Editing a nanobody against the acetylase RimI

The starting nanobody covers a proline-rich stretch of surface, along with part of a nearby helix, on RimI, the ribosomal protein S18 acetylase from Allokutzneria. Nothing here is measured: the structures are predicted, and each edit's effect is inferred from how a model rates the interface.

Target sequence: MDIRRAGPDDWEQYRDIRLAALAEAPYAFGSTLAREQPFTETQWRDRLSRGATFLGYLSGTACALASGTSSHELVSVWAAPSARGTGLAAAVVEAVLAWAAPSPMTMWVAEDNTAAIRFYVRLGFSFTGDRAPLPSDPSRHELSMRRSPPASS

Starting nanobody: EVQLQASGGGFVQPGGSLRLSCAASGSLDDVANIGWFRQAPGKEREFVSAINVDDGSKSYYADSVKGRFTISRDNSKNTVYLQMNSLRAEDTATYYCAPIFYSRGGRLYGYWGQGTQVTVSS

In silico complex, binder last:
Amino acid sequence: MDIRRAGPDDWEQYRDIRLAALAEAPYAFGSTLAREQPFTETQWRDRLSRGATFLGYLSGTACALASGTSSHELVSVWAAPSARGTGLAAAVVEAVLAWAAPSPMTMWVAEDNTAAIRFYVRLGFSFTGDRAPLPSDPSRHELSMRRSPPASS
Amino acid sequence: EVQLQASGGGFVQPGGSLRLSCAASGSLDDVANIGWFRQAPGKEREFVSAINVDDGSKSYYADSVKGRFTISRDNSKNTVYLQMNSLRAEDTATYYCAPIFYSRGGRLYGYWGQGTQVTVSS
């Protein structure tokens, strides 16, 4: 498996995997397929010029992604069903964590997404106590989690 | 940047009605919904209702208010209303309107502004 940081020139690959994520797991995201499907090349390039986005590959095919914002928020985490159980999802998230080091990382996860919560706990995230409406369905909530950097030795 | 201003609170007897207004100005480009939230003394702020900015036919309600409250938006899309019917003592709270952004960050819940007080008592 291979992990690469995506730049603006990778926008078509990024768009394709981002839209696939929104289509496959709509309940896991604040945004929606309908909102992002009409985005222009300029909008996709601009998103990739901010923070850091990493793509994970199996046999040359991008099938996982994760991003960190300039405020050190972990966003856009997804792995295709074919990549689940391979460690690729963890690898893209760890690339974001390494990019942000030594800063703490925050993120939000849908409160009813038990599998994702377990995944983030294994990566060292814990709940902060903050709670918010999910933008794609405000009757549901998302929970804030934070990972403190490893202790320096 | 979106600016939201809540108004219309007051004192009402149980079983009565009130209509809250949330006037919006500024950009709605990243706003998914305009939502109503409430906070009673000693309790955490809770979701009440929301209406989708792009498709005003999509609305959302907390279970505790379904069938009694109706959210709507005017034709100009500048003002969101919360019609509150069959009010109960447990609806007593400060009501806030706030944007629910597609994007996320620490600033999402720092924008609560001033609320409007609703008091339901006989």
């Amino acid at each position: 498996m291979d992990i690469r940081r995506a730049g603006p020139d990778d926008w078509e690959q990024y768009r394709d995997i981002r839209l696939a994520a929104l289509a496959e797991a709509p309940y896991a995201f604040g945004s929606t397929l309908a909102r992002e499907q009409p985005f222009t090349e300029t909008q996709w390039r601009d998103r990739l010029s901010r923070g850091a986005t990493f793509l994970g590959y199996l046999s040359g095919t991008a099938c996982a992604l994760a991003s960190g914002t300039s405020s050190h928020e972990l966003v856009s985490v997804w792995a295709a069903p074919s990549a689940r159980g391979t460690g690729l999802a963890a690898a893209v998230v760890e690339a974001v964590l390494a990019w942000a080091a030594p800063s703490p990382m925050t993120m939000w996860v849908a409160e009813d997404n038990t599998a994702a919560i377990r995944f983030y706990v294994r990566l060292g995230f814990s709940f902060t106590g903050d709670r918010a409406p999910l933008p794609s369905d405000p009757s549901r909530h998302e929970l804030s989690m934070r990972r403190s950097p490893p202790a320096s030795s | 940047e979106v600016q939201l201003q809540a108004s219309g609170g007051g004192f009402v007897q149980p079983g009565g009605s009130l209509r809250l207004s949330c006037a919006a100005s500024g950009s709605l480009d990243d706003v998914a919904n305009i939502g109503w939230f409430r906070q009673a003394p000693g309790k955490e702020r809770e979701f009440v209702s929301a209406i989708n900015v792009d498709d005003g036919s999509k609305s959302y309600y907390a279970d505790s208010v379904k069938g009694r409250f109706t959210i709507s938006r005017d034709n100009s899309k500048n003002t969101v209303y919360l019609q509150m019917n069959s009010l109960r003592a447990e609806d007593t709270a400060t009501y806030y309107c706030a944007p629910i952004f597609y994007s996320r960050g620490g600033r999402l819940y720092g924008y609560w502004g001033q609320g409007t007080q609703v008091t339901v008592s006989s």

Residues are numbered sequentially along each chain, without an antibody numbering scheme. The binder's framework residues F37, F47 and Y60, with N33, A50 and I100 from its binding loops (CDRs), cover the target's P133, P135, D137, P138 and S139. The binder's D30 and Y102 meet the target's helical R35. Each trial edits the parent, the best design so far.

Trial 1. Q: What do D30E, N33D, I100R and Y102N do together? In CDR1, D30 forms a salt bridge with the target's R35, while N33 hydrogen-bonds to the backbone of P135 and rests against P138. In CDR3, I100 lies on all three target prolines and Y102 leans on R35. A: The variant ranks lower, with no reliable placement on the target. Putting charges against the nonpolar proline rings may be costly, but no single edit can be blamed.

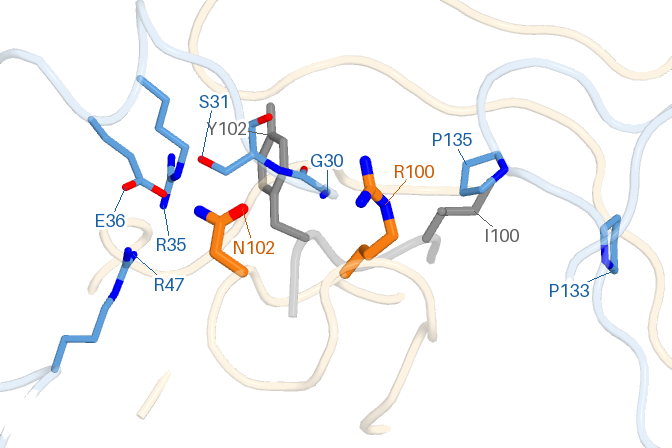
Y102N and I100R near the target's S31, R35, P133 and P135, with old side chains gray, new ones orange and target residues blue. Only one of the repeated predictions is pictured each time, with dashes for its possible hydrogen bonds; the discussion ignores those that don't recur across predictions.

Trial 2. Q: What happens with D30W alone, at the binder's salt bridge to the target's R35? A: It is expected to reduce affinity, and the model finds no convincing binding arrangement. Tryptophan can stack against arginine, but that probably does not make up for the lost charge pairing.

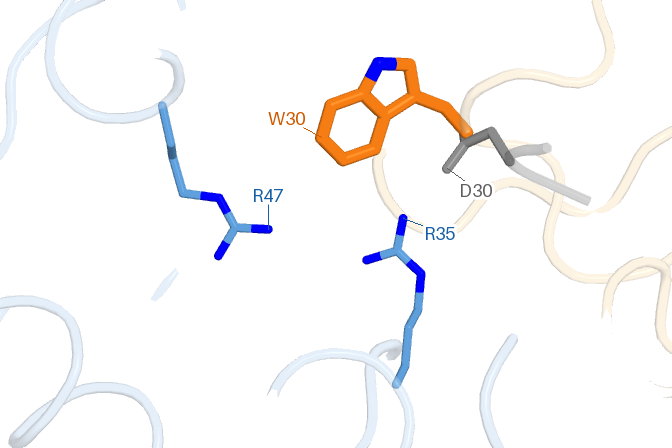
D30W beside the target's R35 and R47.

Trial 3. Q: How does D30W fare alongside A50L, G105D and Y109S? Besides D30's salt bridge, these affect A50 in CDR2, which touches the target's P138, and the CDR3 residues G105, which grazes E73, and Y109, which contacts A132. A: The calculation disfavors the set, and the binder's position becomes uncertain. An aspartate near the target's E73 could be repelled, though D30W alone already ranks lower.

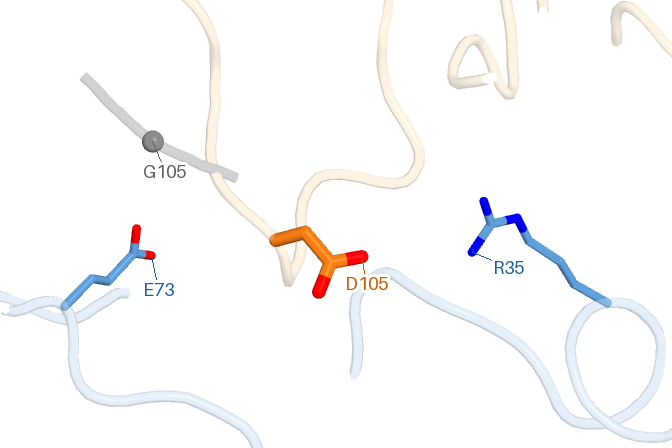
G105D with the target's R35 and E73, the two models superimposed.

Trial 4. Q: What does N33D do, where the binder's amide bonds to the backbone of the target's P135 and touches P138? A: It ranks lower and yields no dependable complex. Proline's backbone offers only a carbonyl for hydrogen bonding, so the partner must be a donor. Aspartate keeps asparagine's shape but cannot donate, which likely explains the result.

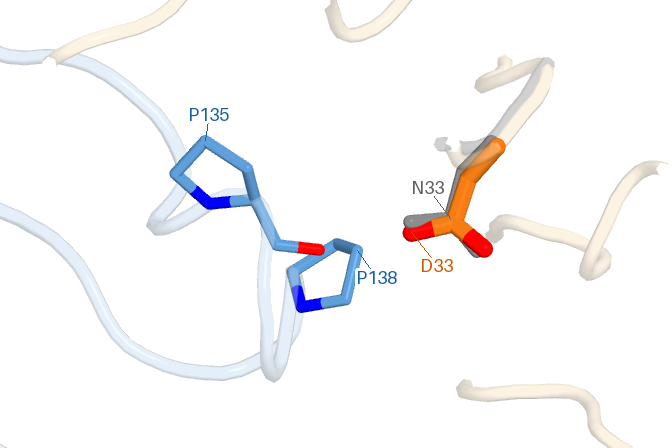
N33D beside the target's P135 and P138, the two models superimposed.

Trial 5. Q: What about F101D, at a CDR3 residue that only brushes the target's P135? A: Affinity is expected to fall, and no clear binding mode emerges. So faint a contact does not explain this; the phenylalanine may support the shape of the binder's own loop.

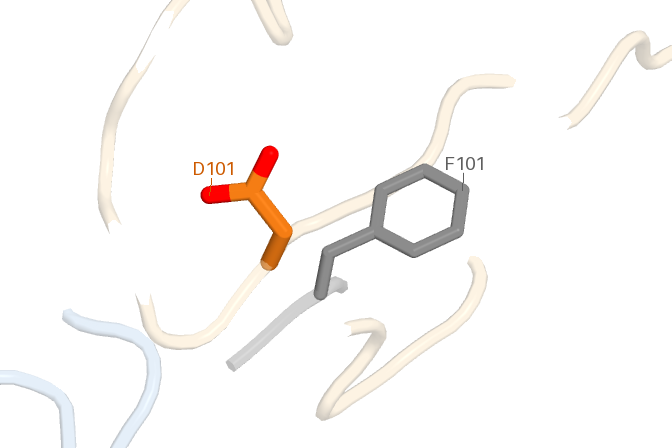
The binder's F101D, with no target residue close enough to draw.

Trial 6. Q: What follows from N33V, A50V, F101Y and R104V? N33 and F101 meet the target's P135, N33 and A50 touch P138, and R104 in CDR3 forms a salt bridge with E142. A: This combination is disfavored, and the model cannot settle on a placement. Valines can supply neither the hydrogen bond nor the salt bridge, but the four edits' effects cannot be separated.

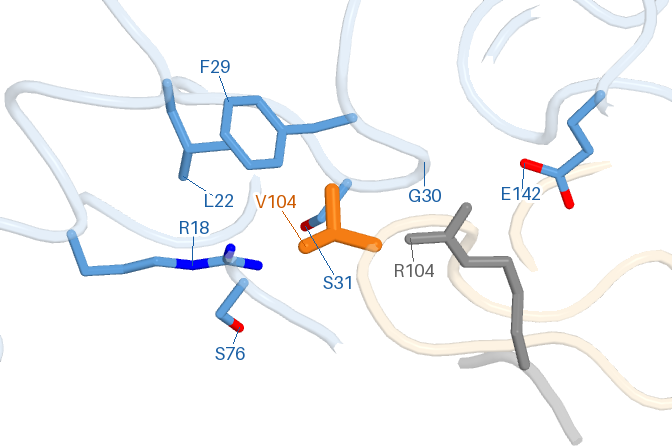
R104V among the target's R18, F29, S76 and E142, the two models superimposed.

Trial 7. Q: Does K58T matter, at a CDR2 position with no consistent target contact? A: It is expected to enhance affinity, and this design becomes the parent. T58 makes no lasting contact either, so the contacts leave the gain unexplained.

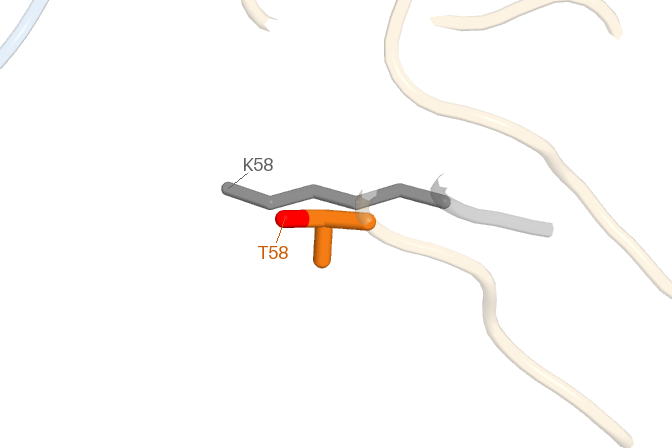
The binder's K58T, with no target residue close enough to draw.

Trial 8. Q: What do N33K, R104E, G105S and Y109S do to this parent? N33 still meets the target's P135 and P138, and G105 grazes E73. In this parent's model, R104 and Y109 have no stable partners. A: The variant ranks higher, and all four edits are carried forward. K33, a hydrogen-bond donor like asparagine, keeps the P135 bond and the P138 contact. E104 forms a salt bridge with the target's R47, S105 skims E73 and V75, and S109 has no steady partner. The binder shifts, gaining backbone hydrogen bonds from its D29 to the target's R35 and from its S103 to G30. Its A50, I100 and Y102 lose their packing against P138, P133 and S31, respectively. The new charge pair may help, but the credit belongs to the whole set.

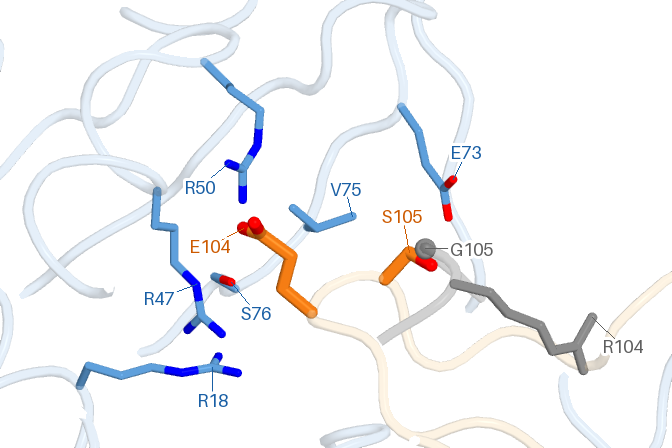
R104E and G105S near the target's R18, R47, E73 and V75, the two models superimposed.

Trial 9. Q: How do the CDR3 edits Y102M, E104K, S105D and R107G fare? Y102 leans on the target's R35, E104 pairs with R47, and S105 skims E73 and V75. R107 forms a salt bridge with E73 and lies against W108. A: They rank far lower, with no trustworthy complex. Likely contributors are a lysine facing the target's arginine, an aspartate near its glutamate and the loss of R107's contacts.

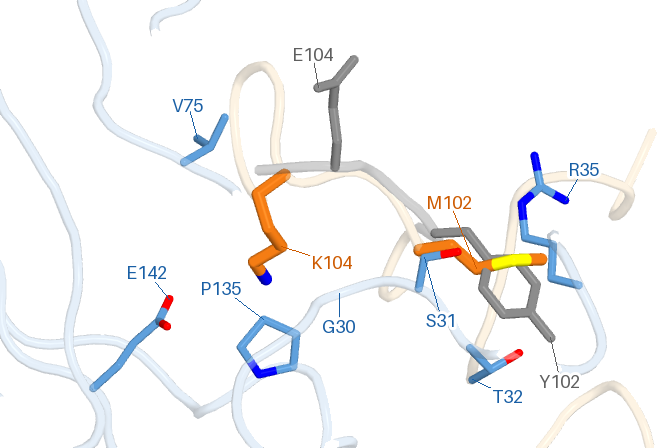
E104K and Y102M near the target's S31, R35, V75 and E142, the two models superimposed.

Trial 10. Q: What about A50I, I100W, E104T and G106Q? A50 now only grazes the target's P138, I100 covers P135 and P138, and E104 pairs with R47. G106, in CDR3, lightly touches G30, P135 and E142. A: The calculation strongly disfavors them and gives no reliable placement. Added bulk may crowd the prolines, and threonine lacks the charge for a salt bridge, but neither cause is isolated.

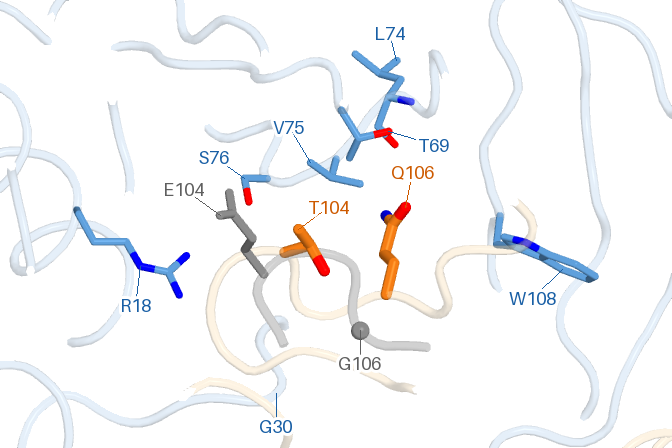
E104T and G106Q near the target's R18, G30, V75, S76 and W108.

Trial 11. Q: What does R107Y do alone, where the binder's arginine pairs with the target's E73 and rests on W108? A: It is expected to reduce affinity sharply, and the binding mode is left unresolved. Arginine offers both a positive charge for the glutamate and a flat group to lay against the tryptophan. Tyrosine offers only the flat surface, which suggests that the charge matters.

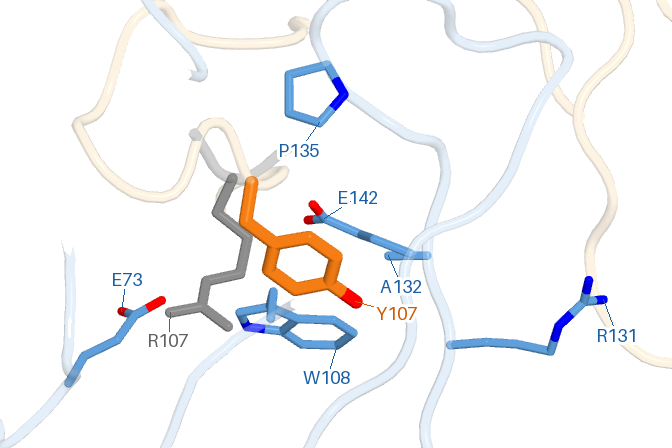
R107Y among the target's E73, W108, P135 and E142.

Trial 12. Q: What happens when D30E lengthens the binder's acid facing the target's R35? A: It ranks about level with the parent and is not kept. E30 preserves the salt bridge, although the backbone bond from the binder's D29 to R35 disappears. Either acid seems to serve, which hints that the other edits account for trial 1.

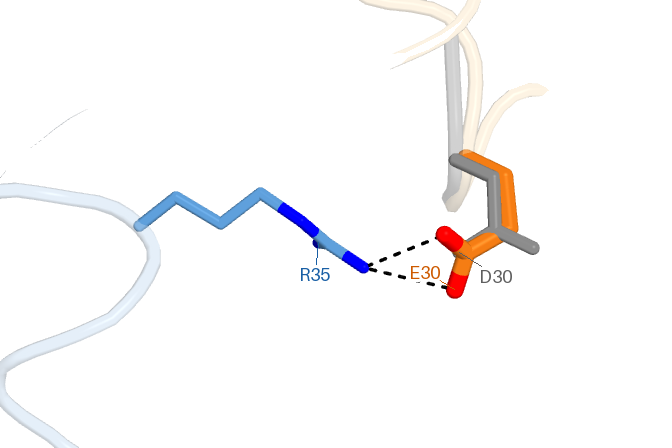
D30E beside the target's R35.

Trial 13. Q: What follows from Y102N, S103Y, E104D and L108S in CDR3? Y102 contacts the target's R35, S103 bonds backbone to backbone with G30, E104 pairs with R47, and L108 covers P133. A: The set ranks much lower, and the model cannot place the binder with any certainty. Smaller polar residues at 102 and 108 probably give up packing, and aspartate may not reach as glutamate does, though these causes remain entangled.

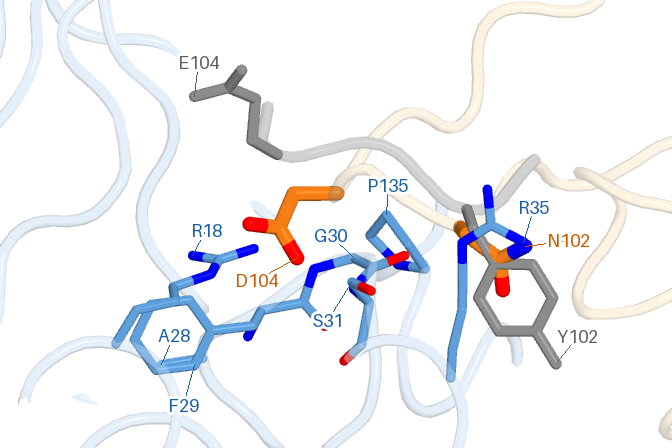
E104D and Y102N near the target's R18, G30, S31 and R35, the two models superimposed.

Trial 14. Q: What does E104G do by itself, removing the binder side chain that pairs with the target's R47? A: It is strongly disfavored. The binder shifts, and G104 merely brushes the target's P135. The binder's A50 regains P138 and its Y102 engages G30 and S31, but its S103 loses the G30 bond and its R107 leaves W108. The glutamate seems to anchor CDR3, and glycine may also loosen the loop.

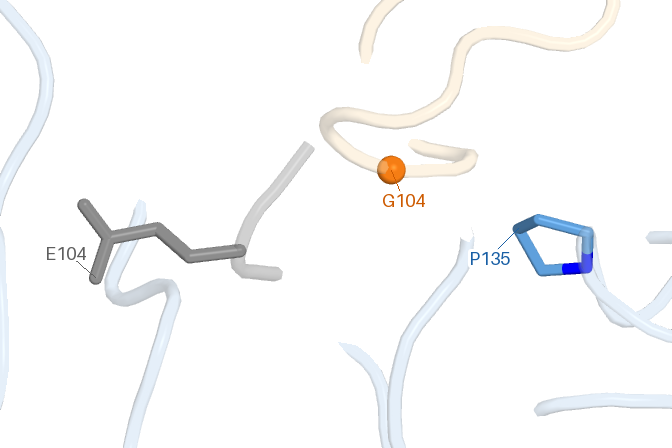
E104G with the target's P135, the two models superimposed.

Trial 15. Q: How does G106Y fare, where the binder's glycine lightly touches the target's G30, P135 and E142? A: A large drop in affinity is expected. Yet Y106 sits against the target's A132, P135 and E142 and hydrogen-bonds to the backbone of P133, while the binder's A50 regains P138. These added contacts do not explain the drop; perhaps the rigid ring strains the loop.

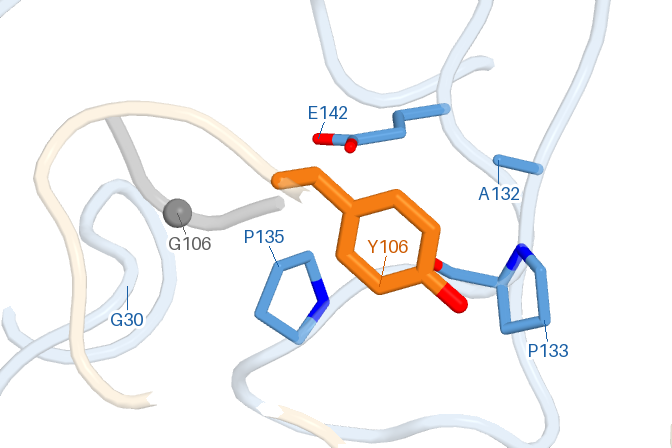
G106Y among the target's G30, A132, P133, P135 and E142.

Trial 16. Q: What about D30S, a small neutral residue at the binder's salt bridge with the target's R35? A: It ranks far lower, with no credible binding arrangement. Since glutamate is tolerated while tryptophan and serine are disfavored, negative charge appears to be what this position needs.

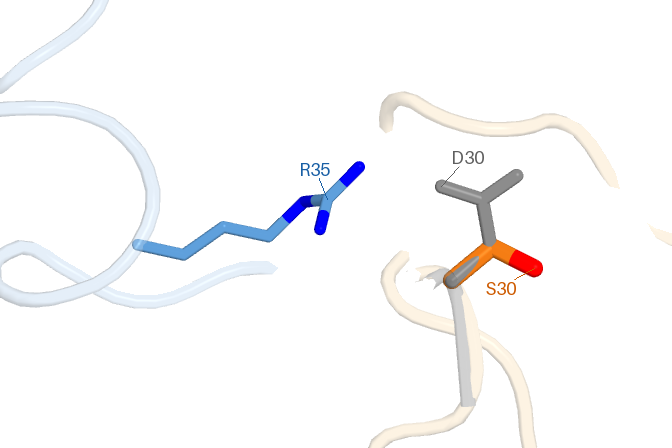
D30S beside the target's R35, the two models superimposed.

Trial 17. Q: What does G106K do, replacing the binder glycine that skims the target's G30, P135 and E142? A: The calculation favors it, and it is kept. K106 has no steady target contact, but the contacts around it change. The binder's E104 trades the target's R47 for a salt bridge with R18. Its Y102 rests against S31 and bonds to it backbone to backbone, while its S103 loses the G30 bond. The benefit is probably indirect: a flexible lysine may let the loop resettle in a way that tyrosine does not.

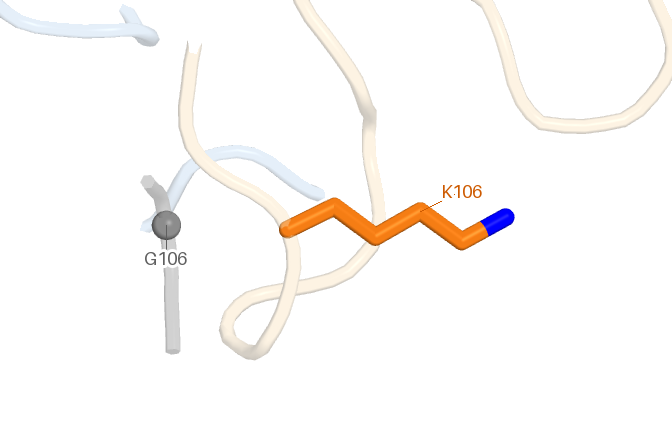
The binder's G106K, the two models superimposed, with no target residue close enough to draw.

The best design overall comes from trial 17 and carries N33K, K58T, R104E, G105S, G106K and Y109S. It ranks far higher than the start, and its interface is predicted with confidence, though whether it really binds is unknown.

Final nanobody: EVQLQASGGGFVQPGGSLRLSCAASGSLDDVAKIGWFRQAPGKEREFVSAINVDDGSTSYYADSVKGRFTISRDNSKNTVYLQMNSLRAEDTATYYCAPIFYSESKRLSGYWGQGTQVTVSS

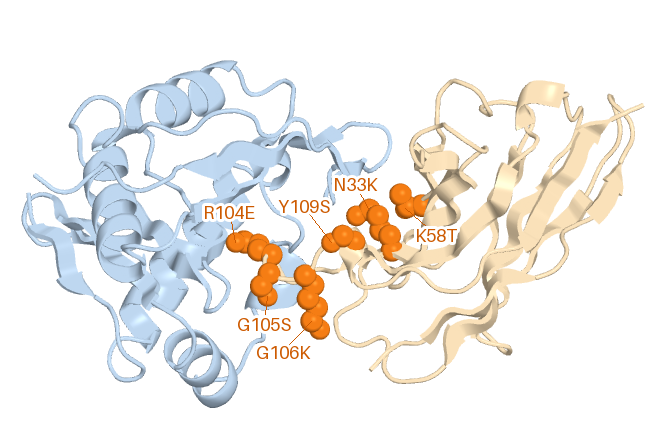
The whole final complex, with the target pale blue, the binder pale orange and side chains that differ from the start as orange spheres.

What does this target want from a binder? The predictions favor complementary charges around a covered proline patch. Binder position 30 needs an acid facing the target's R35. Position 104 favors glutamate, which in the final model pairs with the target's R18, lies against V75 and hydrogen-bonds to S76. Position 107 favors arginine, pairing with the target's E73 and E142 and resting on W108. Position 33 appears to need a hydrogen-bond donor, such as asparagine or lysine, for the backbone of the target's P135.

The binder's F37, F47, Y60, I100 and L108 supply nonpolar cover for the target's prolines, and its Y102 lies against S31 and R35, although none of these is tested alone. T58 and K106 are favored without any steady contact. The predictions argue against removing the charges at binder positions 30, 104 and 107, against aspartate at 33 or 101, and against tyrosine at 106, despite the contacts it adds.